# Fitting a nanobody to the helical face of an HPr domain

How does a binder cover a small hydrophobic patch when polar and charged groups lie all around it? Burying nonpolar surface is favorable, but a polar group that loses its water generally needs a new partner. This is the problem posed by a largely helical site on an HPr domain-containing protein from Cupriavidus, and the binder facing it is a nanobody (VHH) of 116 residues.

Target sequence: MSSPHGLQGRRATRLTTTASQFECNIQLSSNDCAADAKNVSEVMRLSARAGLRLRIQASGPDESVALRVICALLTD

Starting nanobody: QLQLVESGGGLVQAGGSMRLSCAASGSSFSEFEGWHRQAPGKQRELVAAIVDDKPVYDDSVKGRFTISRDNTKNTVYLQMNSLKVEDTAVYYCARNDSSPEPRFYWGQGTQVTVSS

Computed backbone of the complex, before any changes:
């Protein structure tokens, strides 16, 4: 999801549970806000303050496949 | 409670093919269904997944493995072609499901051994 809307409720918990399977660190950011994709409270806080654009960064041993999965989950 | 049962593993020669199955019980809808593998002494790695009907593959298996789903049987398959000795691992299916509560579910694993 390149658009910031929709990262609330069930979508936030789906994102965080899916992200938690990966070893790498996964960060979501928009405007001046950032969230650990594995932390539902941070994700929901980001969703409340997100701008038009959402950036996804992954760093670690499984970063490539993790990024693909998280991008696919966020793109309806 | 959701239960995941893998089947289809075993011994296969390099260059061969094998299909793994993962049958799920007690679930209705899932946003993530996937296969991880773990070789001895290595970290578990995701090799393929279906994310809201979109397949995703690790680079090491792209073009050789195909993930698919049969919704009438609530079963996910991993078709593995052109198998290499490096594909030897225990393969675990995994699923993100919201019933009875949102959490990640793992199968028990099935051994795949590729001999040269």
């Amino acid at each position: 999801m390149s658009s910031p809307h929709g990262l609330q409720g069930r979508r936030a918990t789906r994102l965080t549970t899916t992200a938690s399977q990966f070893e790498c660190n996964i960060q979501l950011s928009s405007n001046d806000c950032a969230a650990d994709a594995k932390n539902v409270s941070e994700v929901m806080r980001l969703s409340a303050r997100a701008g038009l654009r959402l950036r996804i960064q992954a760093s670690g041993p499984d970063e490539s496949v993790a990024l693909r999965v998280i991008c696919a989950l966020l793109t309806d | 409670q959701l239960q995941l049962v893998e089947s289809g593993g075993g011994l296969v020669q390099a260059g061969g093919s094998m299909r793994l199955s993962c049958a799920a019980s007690g679930s209705s809808f899932s946003e993530f269904e996937g296969w991880h593998r773990q070789a001895p002494g290595k970290q578990r790695e995701l090799v393929a997944a279906i994310v809201d009907d979109k397949p995703v593959y690790d680079d090491s298996v792209k073009g050789r493995f195909t993930i698919s789903r049969d919704n009438t049987k609530n079963t996910v398959y991993l078709q593995m072609n052109s198998l290499k000795v490096e594909d030897t691992a225990v393969y675990y299916c995994a699923r993100n499901d919201s019933s009875p509560e949102p959490r990640f579910y793992w199968g028990q694993g099935t051994q795949v051994t590729v001999s040269s």

Nothing here is measured: every structure and every effect on binding is computed. Residues are numbered sequentially along each chain, without an antibody numbering scheme. All edits are in the binder, and each variant is built from and compared with the current lead, which at first is the starting nanobody.

## The hydrophobic patch and its rim

In the binder's CDR1 loop, F32 rests against target Q21 and V69. Would F32G leave the nanobody binding any differently from the current lead?

Prediction: Yes, far more weakly. No reliable bound arrangement emerges, so the new contacts are unknown. Glycine removes the whole ring and frees the backbone, which probably leaves a hollow at the interface and a floppier loop. F32 stays.

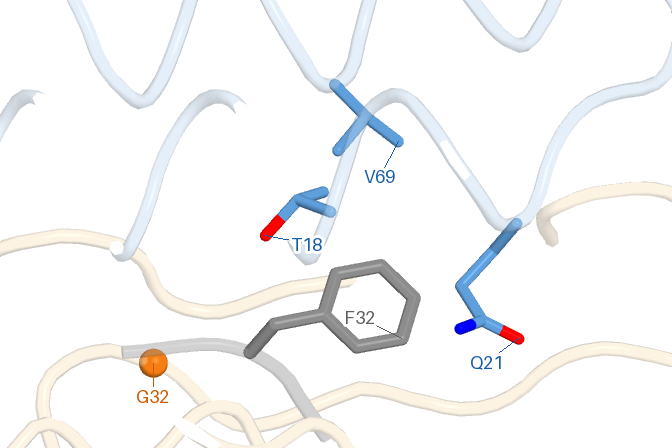
Binder edit F32G beside target T18, Q21 and V69, with the old side chain gray, the new one orange and target residues blue. These views use one predicted model apiece and draw its polar contacts as dashes; a bond that most other predictions lack is treated as absent in the text.

Binder D52, in CDR2, only grazes target R14 and L73. Does D52Y make the nanobody stickier to the target?

Prediction: Yes, stickier. Y52 lies against target L73 and D76, suggesting that the ring reaches surface the short aspartate leaves uncovered. Binder E31 also gains contact with target L73, and binder F104 with target T18, while binder K54 loses its packing and backbone hydrogen bond at target A72. The D52Y variant becomes the current lead.

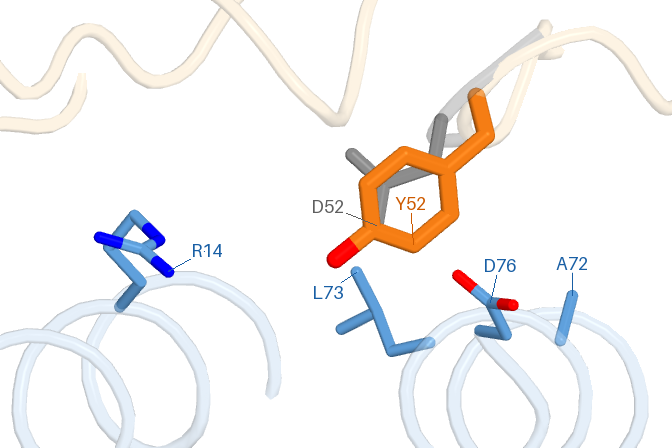
Binder edit D52Y with target R14, A72, L73 and D76.

In this lead, binder F32 touches target T18 as well as Q21 and V69. Does F32G hurt or help binding here?

Prediction: It hurts badly, and again the nanobody cannot be placed with confidence. The added packing at position 52 apparently cannot stand in for the phenylalanine ring, so the edit is dropped.

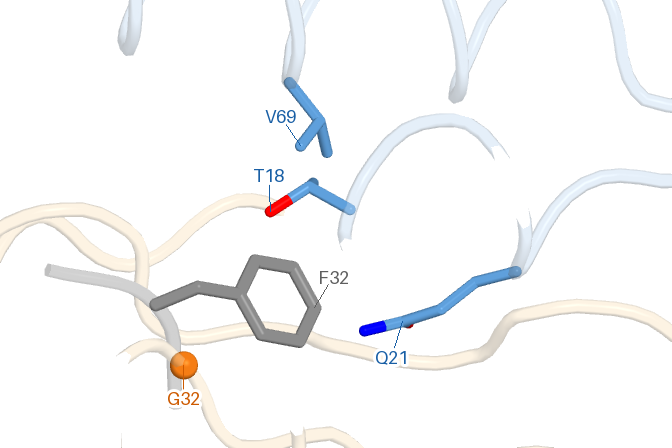
F32G in the Y52 binder, with target T18, Q21 and V69.

## CDR3 and the two target helices

Binder N96, in CDR3, forms a hydrogen bond with target T18. After N96T, does the nanobody bind more or less avidly?

Prediction: Far less avidly, it seems, with no dependable model of the complex. Threonine can also form hydrogen bonds, but its polar group sits closer to the backbone and may fall short of T18 in this version of the loop. The lead is unchanged.

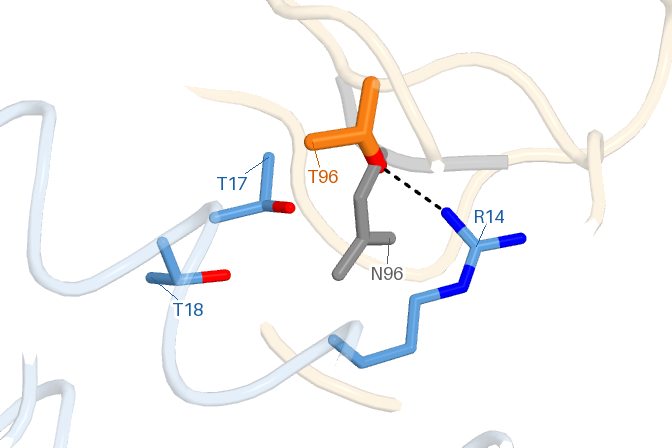
Binder edit N96T near target R14, T17 and T18.

Binder F32 meets target T18, Q21 and V69, the backbone of binder Y57 hydrogen-bonds to target R68, and binder P102 lies against target R10, T13 and R14. Is the F32I/Y57R/P102I variant a tighter or a looser binder than the current lead?

Prediction: Much looser, and its placement is uncertain. Losing the flat ring, adding positive charge near target R68 and giving up a rigid proline could each contribute. Their effects cannot be separated, and none of the edits is kept.

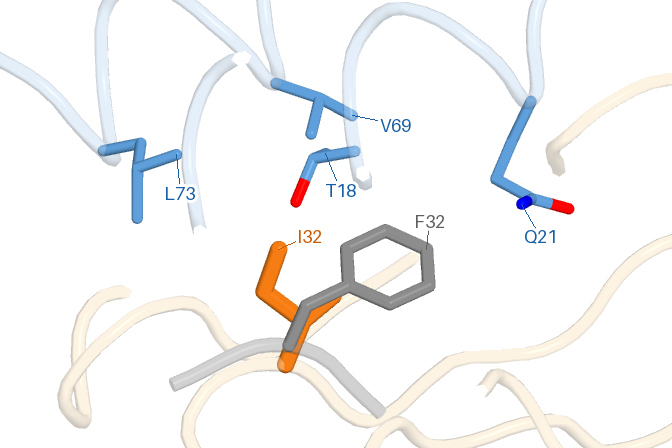
Binder edit F32I among target T18, Q21, V69 and L73.

The ring of binder F104, in CDR3, covers target T17, T18 and Q21. Is binding impaired by F104L?

Prediction: No, it is preserved. L104 retains only the contact with Q21, while the backbone of binder S98 gains a hydrogen bond to target R14. A smaller nonpolar side chain appears sufficient, but it offers no clear gain, and the lead keeps F104.

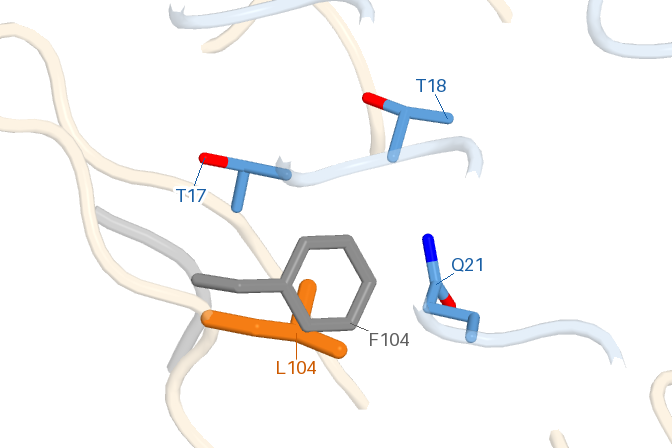
Binder edit F104L facing target T17, T18 and Q21.

Binder N96 still holds its hydrogen bond to target T18. Would N96S leave the nanobody binding any differently?

Prediction: Yes, far more weakly, with no trustworthy complex to inspect. Serine shares threonine's short reach but lacks its branch, so lost reach is a likelier explanation than crowding for both results in this lead. The edit is set aside.

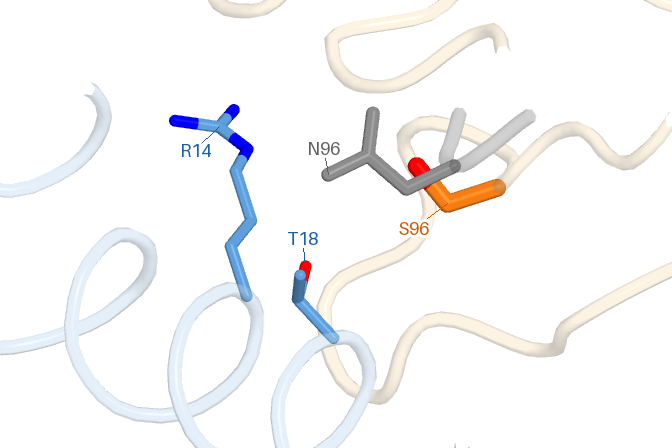
Binder edit N96S with target R14 and T18.

Across the site, binder D58 in CDR2 makes only glancing contact with target V65 and R68. Does D58K make the nanobody stickier?

Prediction: No, about equally sticky. K58 just brushes V65. Tolerance of a charge reversal so near an arginine suggests that this side chain mostly faces water. The lead retains D58.

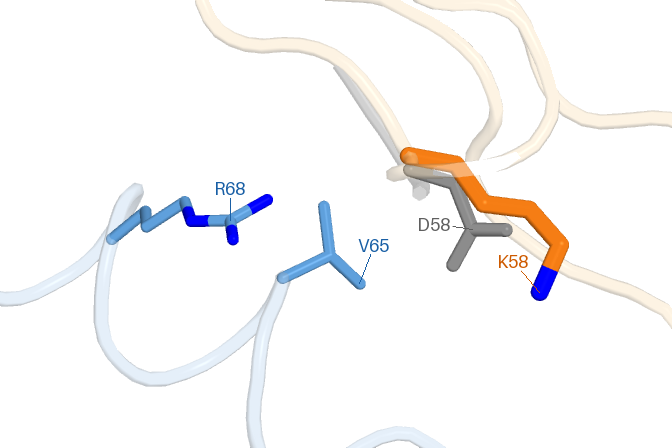
Binder edit D58K beside target V65 and R68.

Back in CDR3, binder F104 sits over target T17, T18 and Q21. Does F104E hurt or help binding?

Prediction: It hurts greatly, leaving no convincing bound structure. These target residues are polar, but they also present methyl and methylene groups and carry no positive charge. Glutamate would probably shed water here with little in return, a cost that leucine avoids. F104 stays.

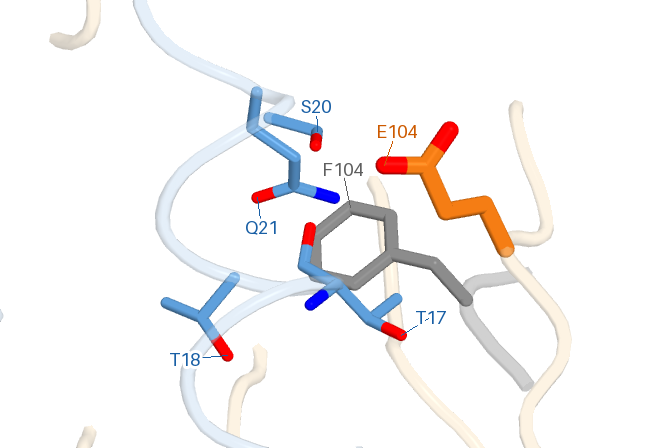
Binder edit F104E with target T17, T18, S20 and Q21.

Binder Y52 leans on target L73 and D76. In CDR3, binder S98 skims target R10 and R14, and binder P100 skims R10. After Y52N/S98I/P100G, does the nanobody bind more or less avidly?

Prediction: More avidly, it seems. N52 touches and hydrogen-bonds to target D76, I98 packs against target R14, and G100 only grazes target R10. Binder V56 loses contact with target V69, as does binder F104 with target T17. A polar partner for aspartate, nonpolar cover for the arginine stem and a more flexible loop are all plausible benefits, though none can be credited alone. All three edits enter the current lead.

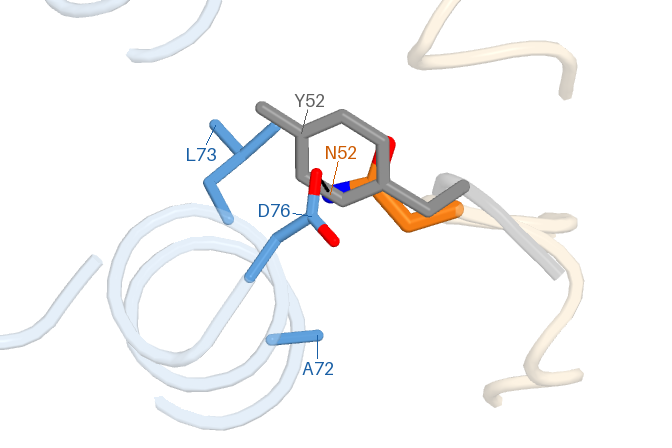
Binder edit Y52N near target A72, L73 and D76.

Binder F104 now contacts target T18 and Q21. Is the F104M variant a tighter or a looser binder than the current lead?

Prediction: Neither; modelled affinity is about the same. M104 reaches target T17, T18 and Q21. As with leucine, the result suggests that nonpolar bulk matters more here than aromatic character. The lead keeps F104.

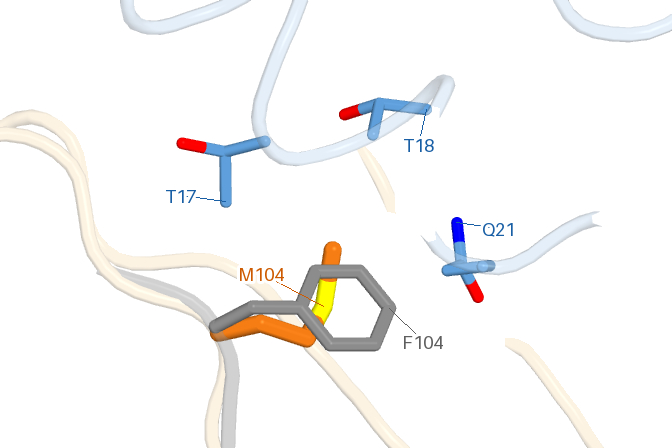
Binder edit F104M against target T17, T18 and Q21.

In the current lead, binder N96 has only faint contact with target T18. Is binding impaired by N96T in this setting?

Prediction: Not at all; it is enhanced. T96 itself merely brushes target T17 and T18. Elsewhere, binder K54 gains a salt bridge to target D76, binder V56 regains target V69, and binder F104 shifts from target T18 to T17. N96T is carried forward.

The same edit is strongly unfavorable in the earlier lead, where N96 hydrogen-bonds to target T18. With that bond already absent, replacing asparagine may cost little, and threonine may help the nanobody seat differently. An edit's value can depend on the sequence around it.

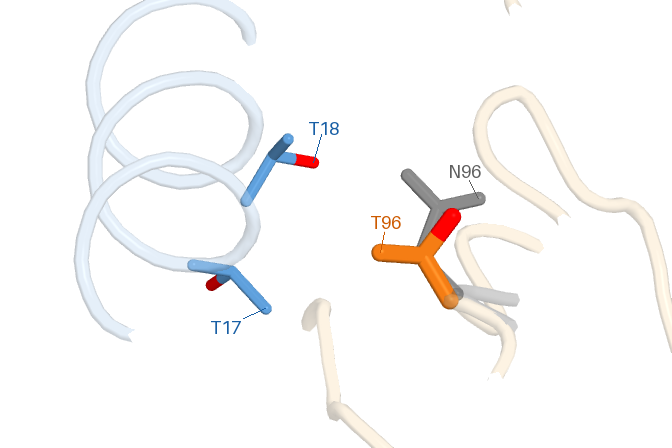
N96T in the binder carrying N52, I98 and G100, with target T17 and T18.

## The central contacts and their charged neighbors

Binder V51, in CDR2, nestles among target V69, A72 and L73. Would V51I leave the nanobody binding any differently?

Prediction: Yes, far more weakly, and no bound position is well supported. Isoleucine adds just one carbon and is also hydrophobic, so the likely trouble is a space that valine already fills. V51 stays.

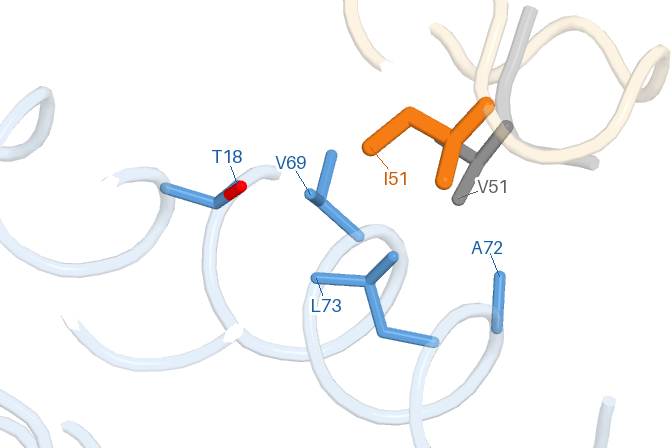
Binder edit V51I among target T18, V69, A72 and L73.

Binder E31 touches target R14 and L73 and forms a salt bridge with R14. Binder F32 contacts target T18, Q21 and V69, while binder T96 grazes target T17 and T18. Does E31D/F32Y/T96N make the nanobody stickier?

Prediction: No, less sticky. D31 keeps L73 but loses R14, Y32 keeps T18 and V69 but loses Q21, and N96 scarcely meets T18. Binder H36 also loses its hydrogen bond and packing with target Q21, and the salt bridge from binder K54 to target D76 disappears.

New hydrogen bonds from binder N52 to the target backbone at A72 and L73, and contact between binder Q43 and target E23, evidently do not compensate. The shorter acid may fail to reach R14, and the added hydroxyl may disturb the Q21 region, but undoing N96T could also account for the decline. The lead is unchanged.

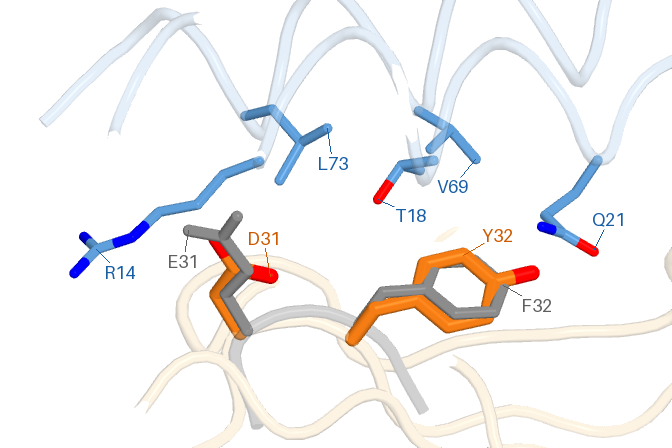
Binder edits F32Y and E31D with target R14, T18, Q21, V69 and L73.

Binder E31 pairs with target R14 and touches L73, binder S99 lightly meets target R10, and binder F104 rests on target T17 and Q21. Does E31M/S99E/F104Y hurt or help binding?

Prediction: It hurts severely, and the complex is too uncertain to assign contacts. Methionine cannot form the salt bridge, and tyrosine may bury an unpaired hydroxyl, but no single edit can be blamed. None is kept.

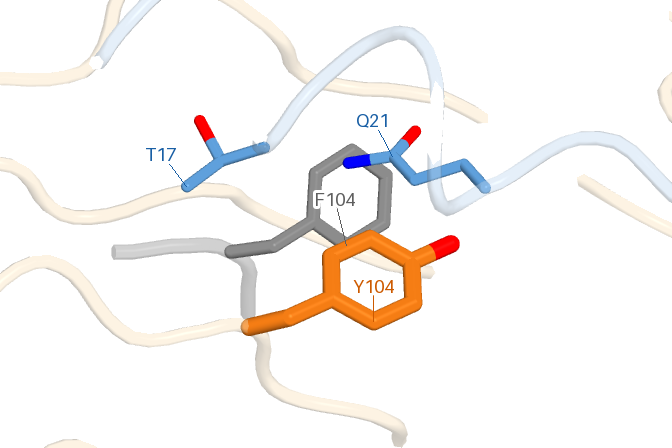
Binder edit F104Y beside target T17 and Q21.

Binder K54 hydrogen-bonds to target T75 and forms a salt bridge with D76. Binder D58 now lies against target V65, and binder F104 against target T17 and Q21. After K54H/D58W/F104G, does the nanobody bind more or less avidly?

Prediction: Far less avidly, it seems, without a credible bound arrangement. Histidine is shorter than lysine and mostly neutral, tryptophan may crowd V65, and glycine strips the packing from position 104. Any of these could be responsible, and the lead stands.

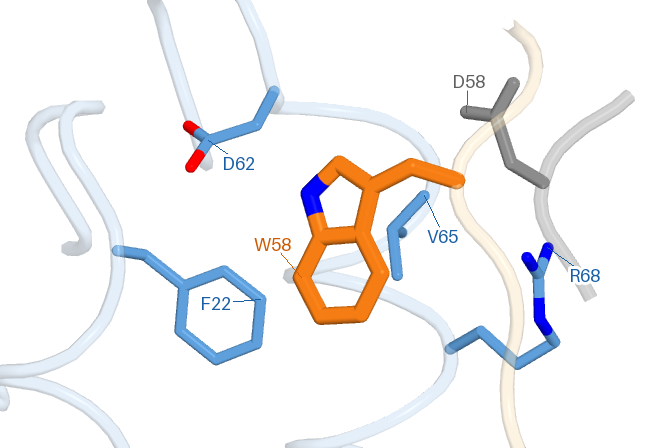
Binder edit D58W near target F22, D62, V65 and R68.

Binder V51 sits against the nonpolar side chains of target V69, A72 and L73. Is the V51L variant a tighter or a looser binder than the current lead?

Prediction: Much looser, with no reliable placement of its own. Leucine and isoleucine branch differently yet fare alike, which points to their extra volume as the probable cause. V51 is retained.

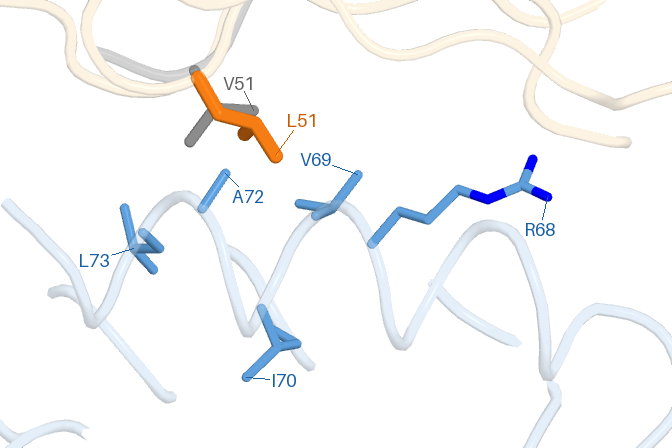
Binder edit V51L, laid onto the lead's bound position, with target R68, V69, I70, A72 and L73.

## The whole interface

The best design of the series is the lead formed by adding N96T after Y52N/S98I/P100G. It differs from the start by D52N/N96T/S98I/P100G and is predicted to bind far better, with a confidently modelled interface.

Final nanobody: QLQLVESGGGLVQAGGSMRLSCAASGSSFSEFEGWHRQAPGKQRELVAAIVNDKPVYDDSVKGRFTISRDNTKNTVYLQMNSLKVEDTAVYYCARTDISGEPRFYWGQGTQVTVSS

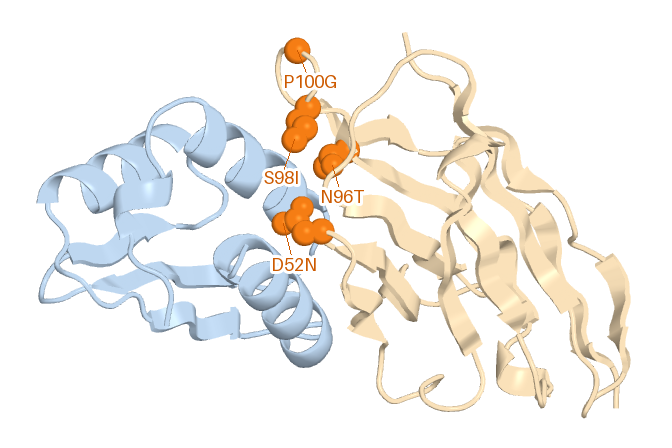
The final complex, with the target pale blue, the binder pale orange and the side chains that differ from the start as orange spheres.

At the center of the site, the predictions favor closely fitted nonpolar side chains: binder F32 against target T18, Q21 and V69, and the compact binder V51 against target V69, A72 and L73. Binder position 104 is more forgiving, accepting phenylalanine, leucine or methionine beside target Q21.

Around that center, the favored design pairs binder E31, K54 and D59 with the opposite charges of target R14, D76 and R68, respectively. Binder H36 and R44 hydrogen-bond to target Q21, and binder L46 covers target F22 and V65, although none of these charged or framework contacts is tested alone. Binder N52, I98 and G100 are favored as a set, and in the final model the backbones of the latter two hydrogen-bond to target R10. Threonine at binder position 96 is favored only once that set is present.

The predictions argue against removing the binder's ring at 32, enlarging its valine at 51, placing an acid at 104, or shortening its asparagine at 96 while that residue still hydrogen-bonds to the target.